# Mutating a nanobody against a NUDIX hydrolase

The target is a NUDIX hydrolase, or one domain of it, from an enzyme family that typically cleaves nucleoside diphosphate derivatives.

Target sequence: MSESLEGDGPLADRFEERPVVASETVFRGRVWDVVSETVDLGEAGAVTREFVRHPGAVAVAAVDAEGRIALIQQYRHPVRTFEWEIPAGLLDVEGEAPHVGAARELHEEADLVAGTWHVLADYVSSPGGLDEALRIYLARDLSPVPHEDRHTRDGEELGMPLRWVPLEQVRDAFLAGDLHNATMGIAALAALASREQGWSTLRPVDAPWPRRSA

Starting nanobody sequence: EVQLVESGGGLVQAGGSLRLFCAASGFTSRHAQTAWLRQAPGKRREWVATIIEYVPPHYADSVKDRFTISRDNAKNTVSLQMNSLKPEDTAIYFCARVESKSKLRPKRPQQYWGQGTQVTVSS

In silico complex, binder last:
Amino acid sequence: MSESLEGDGPLADRFEERPVVASETVFRGRVWDVVSETVDLGEAGAVTREFVRHPGAVAVAAVDAEGRIALIQQYRHPVRTFEWEIPAGLLDVEGEAPHVGAARELHEEADLVAGTWHVLADYVSSPGGLDEALRIYLARDLSPVPHEDRHTRDGEELGMPLRWVPLEQVRDAFLAGDLHNATMGIAALAALASREQGWSTLRPVDAPWPRRSA
Amino acid sequence: EVQLVESGGGLVQAGGSLRLFCAASGFTSRHAQTAWLRQAPGKRREWVATIIEYVPPHYADSVKDRFTISRDNAKNTVSLQMNSLKPEDTAIYFCARVESKSKLRPKRPQQYWGQGTQVTVSS
Repeated sequence: MSESLEGDGPLADRFEERPVVASETVFRGRVWDVVSETVDLGEAGAVTREFVRHPGAVAVAAVDAEGRIALIQQYRHPVRTFEWEIPAGLLDVEGEAPHVGAARELHEEADLVAGTWHVLADYVSSPGGLDEALRIYLARDLSPVPHEDRHTRDGEELGMPLRWVPLEQVRDAFLAGDLHNATMGIAALAALASREQGWSTLRPVDAPWPRRSA
Repeated sequence: EVQLVESGGGLVQAGGSLRLFCAASGFTSRHAQTAWLRQAPGKRREWVATIIEYVPPHYADSVKDRFTISRDNAKNTVSLQMNSLKPEDTAIYFCARVESKSKLRPKRPQQYWGQGTQVTVSS
């Protein structure tokens, strides 16, 4: 009999895999695969779930000394929306540490370099349908990339406006229902909450990440 | 069109040194991130070191303080200085370079690889 019903333990997720008794890729897309897995849940029996396999992602809350966050606008076809977002990218470069990938994406998408990096928040985006784990970094002490060193943009990146927005304005627009991107919303709210606590919630770039670093 | 070519591998005694080179051609001048990875016989490929602009070089714990990655932008080459070599460093060494925001869709970084250069450290 478990004593977990007393309710005083730390509030934390538990990352424990149940046995996978069958696994099959049922669709191979250009970017994403859909897998079907049968999982043994013990007393609940075996269940089959289809989900999108995802390499994971990193994102960057780049915040300046005035408390503004760098937002970029990107068209997202699955939701048919030009969304305000923060710089982000997939973790699909072999051998690349997540924080290095975040710095690369900040450079390429926002033409920025940061002198100070911390983990701001980790989250899972849509666990009913995909296995994406996402780490949001806080990037501070920002400098512009010299013009001759800037990344050349094409395709969906053409016409990606950059805007510096006070964190409080992002919060207010998100709460008003005018902004919808989850990563940007979590980043802005987490940055405000962390700043209100003197940034004491920030973790080092190599902080444990149960889904990625085990 | 794009090419990475490794050179500088060979046979060396334990405790010795080698310098590997990765020459890039066909890339734009804005490609900055280059990594070295290695694969020993029968093992998975493992990351060794990465150099990128505006971030200090980063190393695997197994090679930290023995290996140094550096870049020569004038020659468009990246090198890996390997000192105090051990038999465990025996592997094929690959350089890999990221061309981010390529013309490929959907938006993903594209990683390019060289053919590899053999490093053998005798005991």

The site centres on a helix spanning target His99 to Glu109 and the preceding loop, Asp92 to Glu96. It extends to Val31 and to another loop between Val145 and Glu157, and it is largely acidic, with small nonpolar patches. The nanobody meets it with all three complementarity-determining regions (CDRs) and part of its framework. Numbering is sequential along each chain and follows no antibody scheme. All structures are computed, so every effect on binding is a prediction rather than a measurement.

Each step mutates the reference, the best design up to that point.

## 1. E53K/P106G

E53K/P106G is predicted to bind better than the starting design and becomes the reference. In CDR2, Glu53 sits near the like charge of target Asp149, whereas Lys53 forms a salt bridge with it. In CDR3, Gly106 gives up most of the proline's contact with target Val31. The charge reversal is the likelier source of the gain, although neither mutation is tested alone.

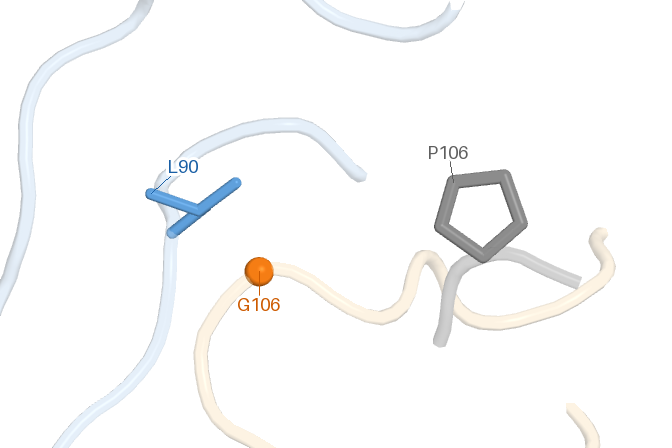
P106G near target Leu90, with the old binder overlaid on the new pose; old side chains are gray, new ones orange and target residues blue. Only one of the repeated predictions is pictured each time, with dashes for its possible hydrogen bonds; the description keeps to bonds found in a majority of the models.

## 2. Y54R/S100K

Y54R/S100K scores far below the reference. Tyr54 in CDR2 rests against target Val113 and Pro146 and hydrogen-bonds to Asp149, while Ser100 in CDR3 grazes target Glu108 and His151. The variant cannot be placed reliably. Added positive charge may be a poor exchange for the ring, or lysine may be too long for position 100.

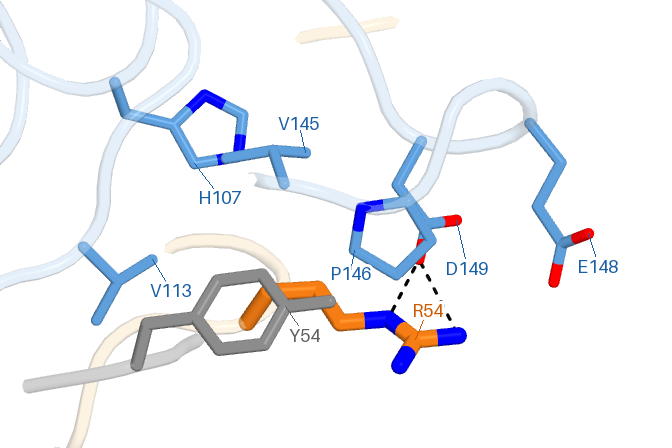
Y54R among target Val113, Pro146 and Asp149.

## 3. Y54K/Q111Y

Predicted affinity is much lower with Y54K/Q111Y. The pair removes the Tyr54 ring and replaces Gln111 in CDR3, which lies against target Glu94 and hydrogen-bonds to its backbone. No dependable binding mode emerges. Losing the tyrosine is a possible cause shared with step 2.

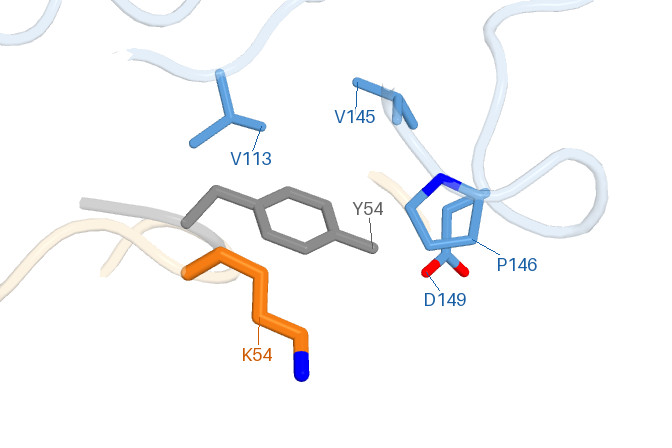
Y54K overlaid on the earlier pose, near target Val113, Val145, Pro146 and Asp149.

## 4. H58F/K103Y

H58F/K103Y is predicted to bind more tightly, and both mutations carry forward. In CDR2, His58 contacts target His99, while Phe58 also covers Val100 and Ala103. In CDR3, Lys103 lies against target Glu109, but Tyr103 only brushes Gln74. Nearby, binder Thr50 gains contact with target Val100, and binder Gln33 moves from target Glu96 to Arg104. A nonpolar ring covering the helix's nonpolar face plausibly explains the gain, though its effect is not isolated.

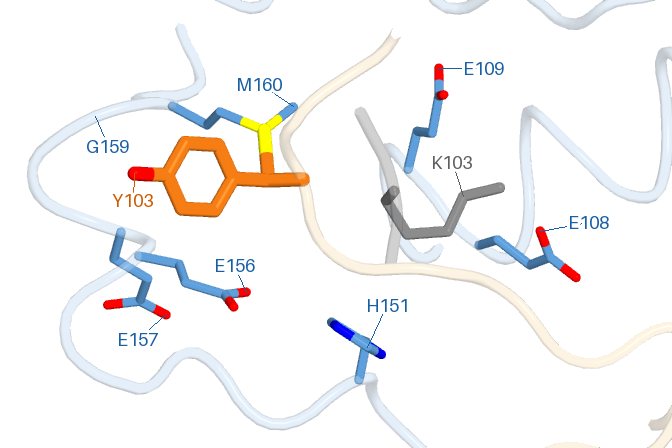
K103Y near target Glu108, Glu109 and Glu156.

## 5. I52V/Y103Q

I52V/Y103Q is predicted to bind far worse. Ile52 in CDR2 nestles against target Ala103, Arg104 and His107, whereas binder Tyr103 makes only marginal contact. The shorter valine may fill that space less well, but the variant's placement is too uncertain to confirm this.

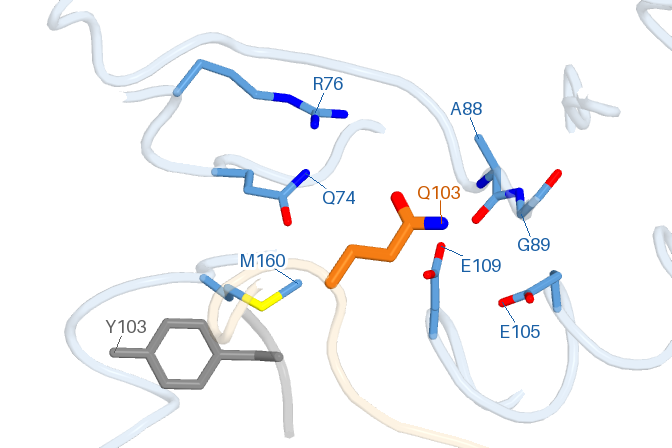
Y103Q overlaid on the earlier pose, near target Gln74, Arg76 and Glu109.

## 6. K53G/S100T

K53G/S100T scores below the reference. Gly53 loses the salt bridge to target Asp149 and a backbone hydrogen bond to target His107. Thr100 keeps the serine's hydrogen bond to target Glu108 and adds packing there, and the binder shifts. The losses at position 53 seem the more probable cause, consistent with step 1.

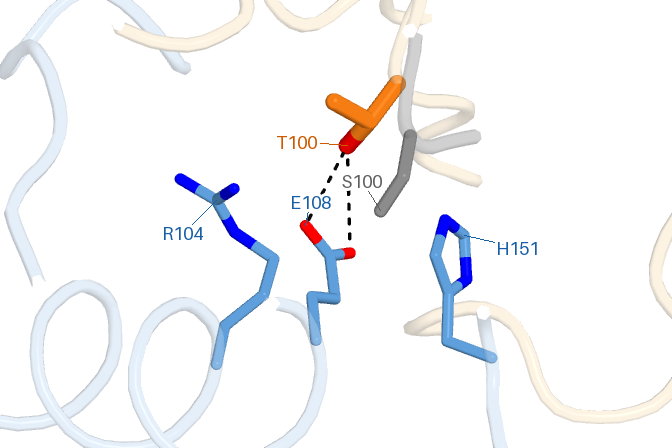
S100T beside target Arg104, Glu108 and His151.

## 7. F58Y/Y103I

With F58Y/Y103I, the nanobody is predicted to bind much more weakly. Tyr58 keeps contact with target Val100 and hydrogen-bonds to the Ala97 backbone, but leaves His99 and Ala103. Ile103 trades one faint contact for another, at target Glu156, and binder Thr50 comes away from target Val100. The added hydroxyl may draw the ring off its nonpolar patch.

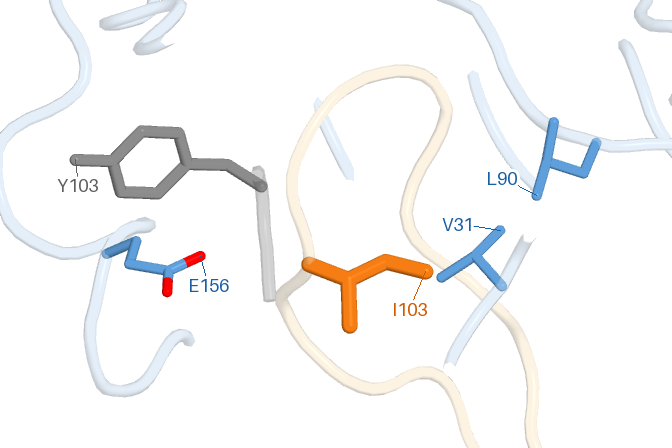
Y103I near target Val31, Leu90 and Glu156, with the old binder overlaid on the new pose.

## 8. S102R/Y103W

S102R/Y103W scores about level with the reference, which is retained. Ser102 in CDR3 hardly reaches target Glu156, whereas Arg102 contacts target Glu108, Glu109 and Met160 and hydrogen-bonds to the Glu108 backbone. Trp103 only skims target Arg76. The new contacts may be offset by repulsion between Arg102 and target Arg153, or by hydrogen bonds lost elsewhere.

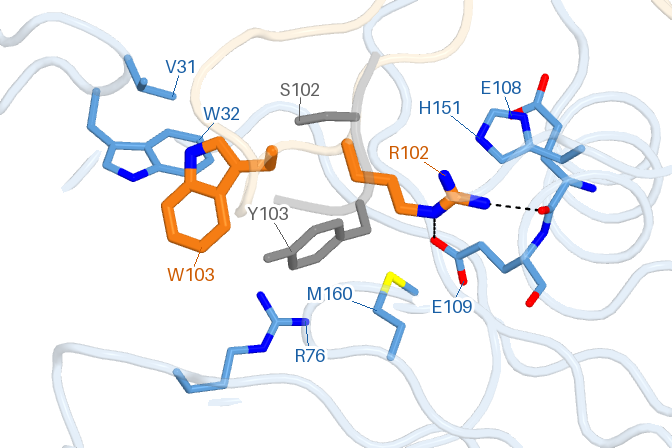
S102R/Y103W near target Arg76, Glu108, Glu109 and Met160, with the old binder overlaid on the new pose.

## 9. T50I/R108Y

T50I/R108Y has a far lower predicted affinity. Thr50 in CDR2 touches target Val100, while Arg108 in CDR3 forms a salt bridge with target Asp92 and a hydrogen bond to the Val31 backbone. The variant has no reliable pose. Tyrosine cannot preserve the charge pair, which may contribute.

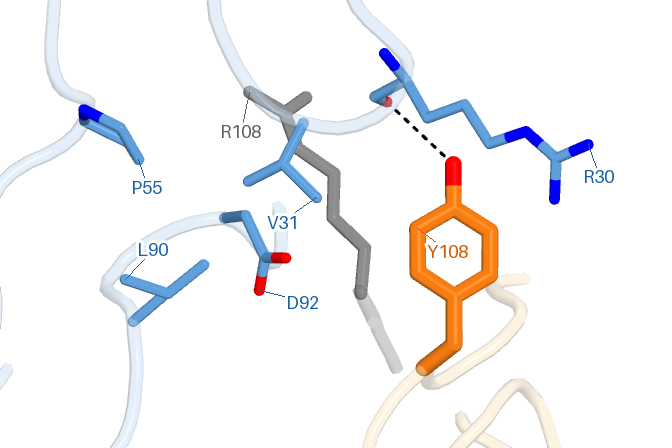
R108Y near target Val31, Leu90 and Asp92.

## 10. Q33R/V98W

Q33R/V98W is predicted to bind much worse. Gln33 in CDR1 and Val98 in CDR3 both lie against target Arg104, and the valine also meets target Val93. The modelled complex is uncertain, but Arg33 could repel that target arginine, and tryptophan could overfill the valine's space.

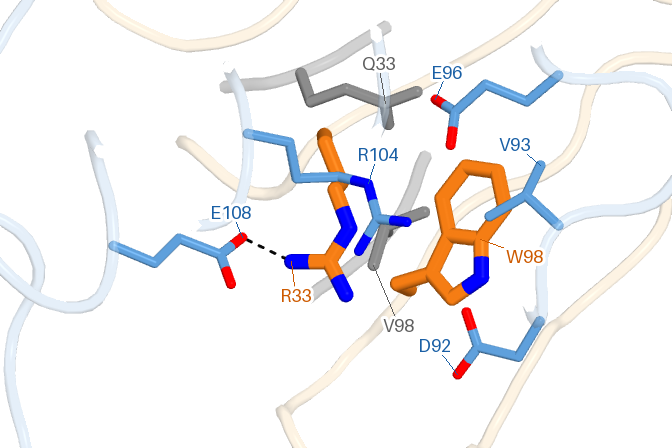
Q33R/V98W around target Val93, Glu96 and Arg104.

## 11. I52G/Y103R

I52G/Y103R scores far below the reference. Gly52 loses the isoleucine's packing against the target helix. Arg103 engages more than the tyrosine does, forming a salt bridge with target Glu109 and hydrogen bonds to Ala88 and Glu157, though it approaches the like charge of Arg76. Together with step 5, this suggests that the bulk of Ile52 is hard to replace.

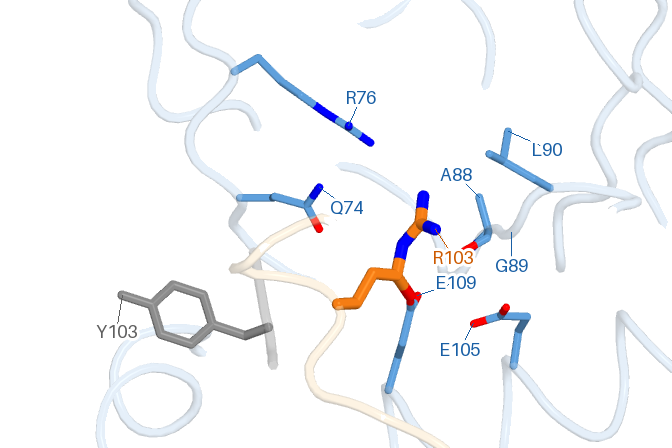
Y103R among target Arg76, Ala88 and Glu109.

## 12. V98E/R108Y

Predicted affinity is far lower for V98E/R108Y, and no convincing pose is found. Glu98 puts a charge where valine meets target Val93 and Arg104, and Tyr108 again removes the partner of target Asp92. Either mutation could be responsible.

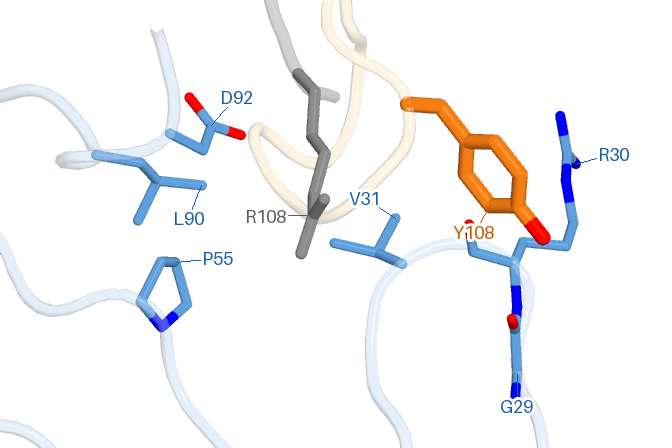
R108Y overlaid on the earlier pose, near target Val31, Leu90 and Asp92.

## 13. F58V/S102N

F58V/S102N is predicted to bind far more weakly. Val58 retains contact with target Val100 but not His99 or Ala103. Asn102 gains a hydrogen bond to the backbone of target Asp154, and the binder shifts. As in step 7, reduced coverage of the helix accompanies the decline, suggesting that phenylalanine fits this patch particularly well.

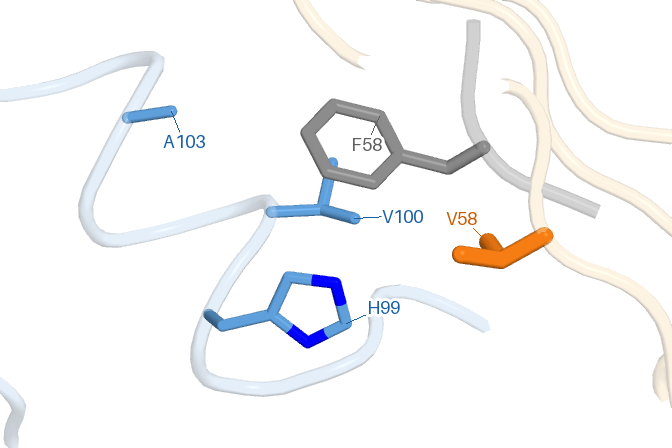
F58V facing target His99, Val100 and Ala103.

## 14. Y54L/P109L

The Y54L/P109L variant scores far below the reference and cannot be positioned with confidence. In the reference, Tyr54 lies against target Val145, Pro146 and Asp149, and Pro109 in CDR3 against target Val93. Leucine supplies neither the tyrosine's hydrogen bond to Asp149 nor the proline's backbone constraint, so both losses may matter.

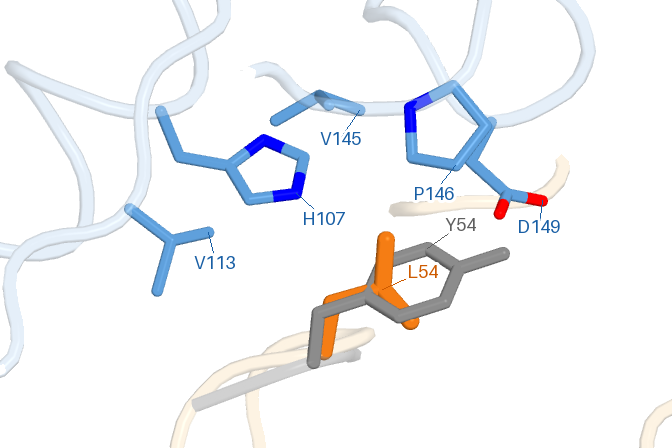
Y54L near target Val145, Pro146 and Asp149.

## 15. S102K/R105G

Predicted affinity is higher with S102K/R105G, which becomes the reference. In CDR3, Arg105 lies against target Arg76, whereas Gly105 hydrogen-bonds through its backbone to target Glu156. Lys102, like the serine, makes only light contact, here with target Asp154 to Glu156. Binder Tyr103 also settles against target Val31. Separating the arginines, freeing the backbone and placing lysine near an acidic loop could each help.

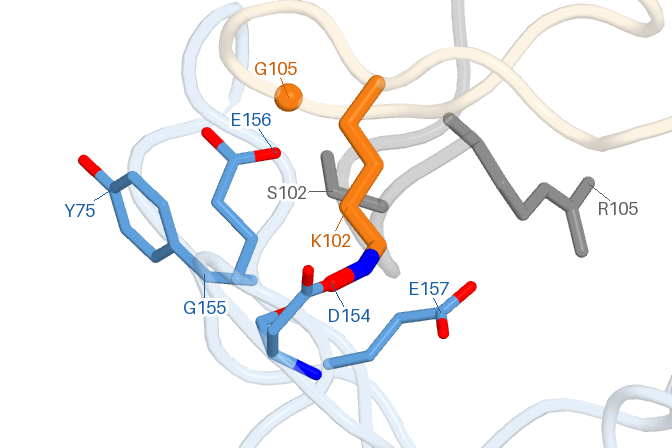
S102K/R105G near target Asp154 to Glu157, with the old binder overlaid on the new pose.

## 16. L104S/P109L

L104S/P109L is predicted to bind far worse than the new reference. Leu104 in CDR3 grazes target Glu156, and Ser104 makes no lasting contact. Pro109 sits against target Asp92 and Val93, which Leu109 scarcely touches. Binder Arg108 loses its salt bridge to target Asp92, and binder Tyr103 leaves target Val31. With step 14, this suggests that the proline helps shape CDR3.

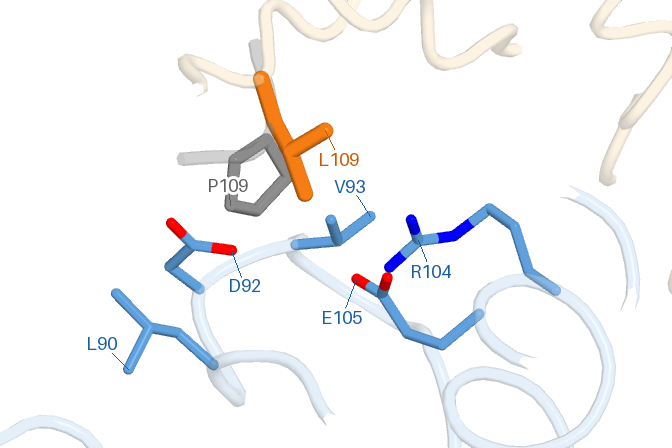
P109L beside target Asp92, Val93 and Arg104.

## The final design and what the target favors

The best design is that of step 15, carrying E53K/H58F/S102K/K103Y/R105G/P106G. It scores far above the starting nanobody, and its interface is predicted with moderate confidence.

Final sequence: EVQLVESGGGLVQAGGSLRLFCAASGFTSRHAQTAWLRQAPGKRREWVATIIKYVPPFYADSVKDRFTISRDNAKNTVSLQMNSLKPEDTAIYFCARVESKKYLGGKRPQQYWGQGTQVTVSS

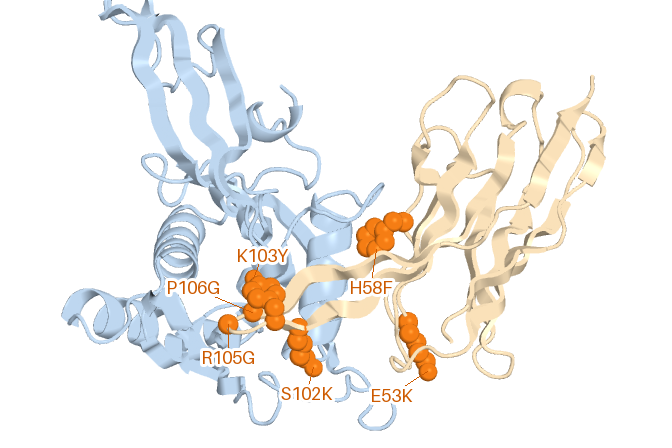
The final complex, with the target pale blue, the binder pale orange and side chains that differ from the start as orange spheres.

Because mutations come in pairs, the preferences of single positions are inferred. In CDR2, the predictions favor nonpolar side chains that cover the target helix, Ile52 and Phe58, and partners for target Asp149: a positive Lys53 and an aromatic, hydrogen-bonding Tyr54.

In CDR3, they favor compact Val98 and rigid Pro109 against target Val93, a small hydroxyl side chain at position 100 for target Glu108, and Arg108 opposite target Asp92. Positions 102 to 106 appear more adaptable and accommodate glycine at 105 and 106. Binder His31, Arg45 and Lys107 also engage acidic target residues, but their importance is untested.

The predictions argue against placing like charges together, trimming the CDR2 side chains, and putting bulk or charge at position 98. Extra positive charge or hydrogen bonding does not appear to make up for lost nonpolar packing, even on this acidic surface.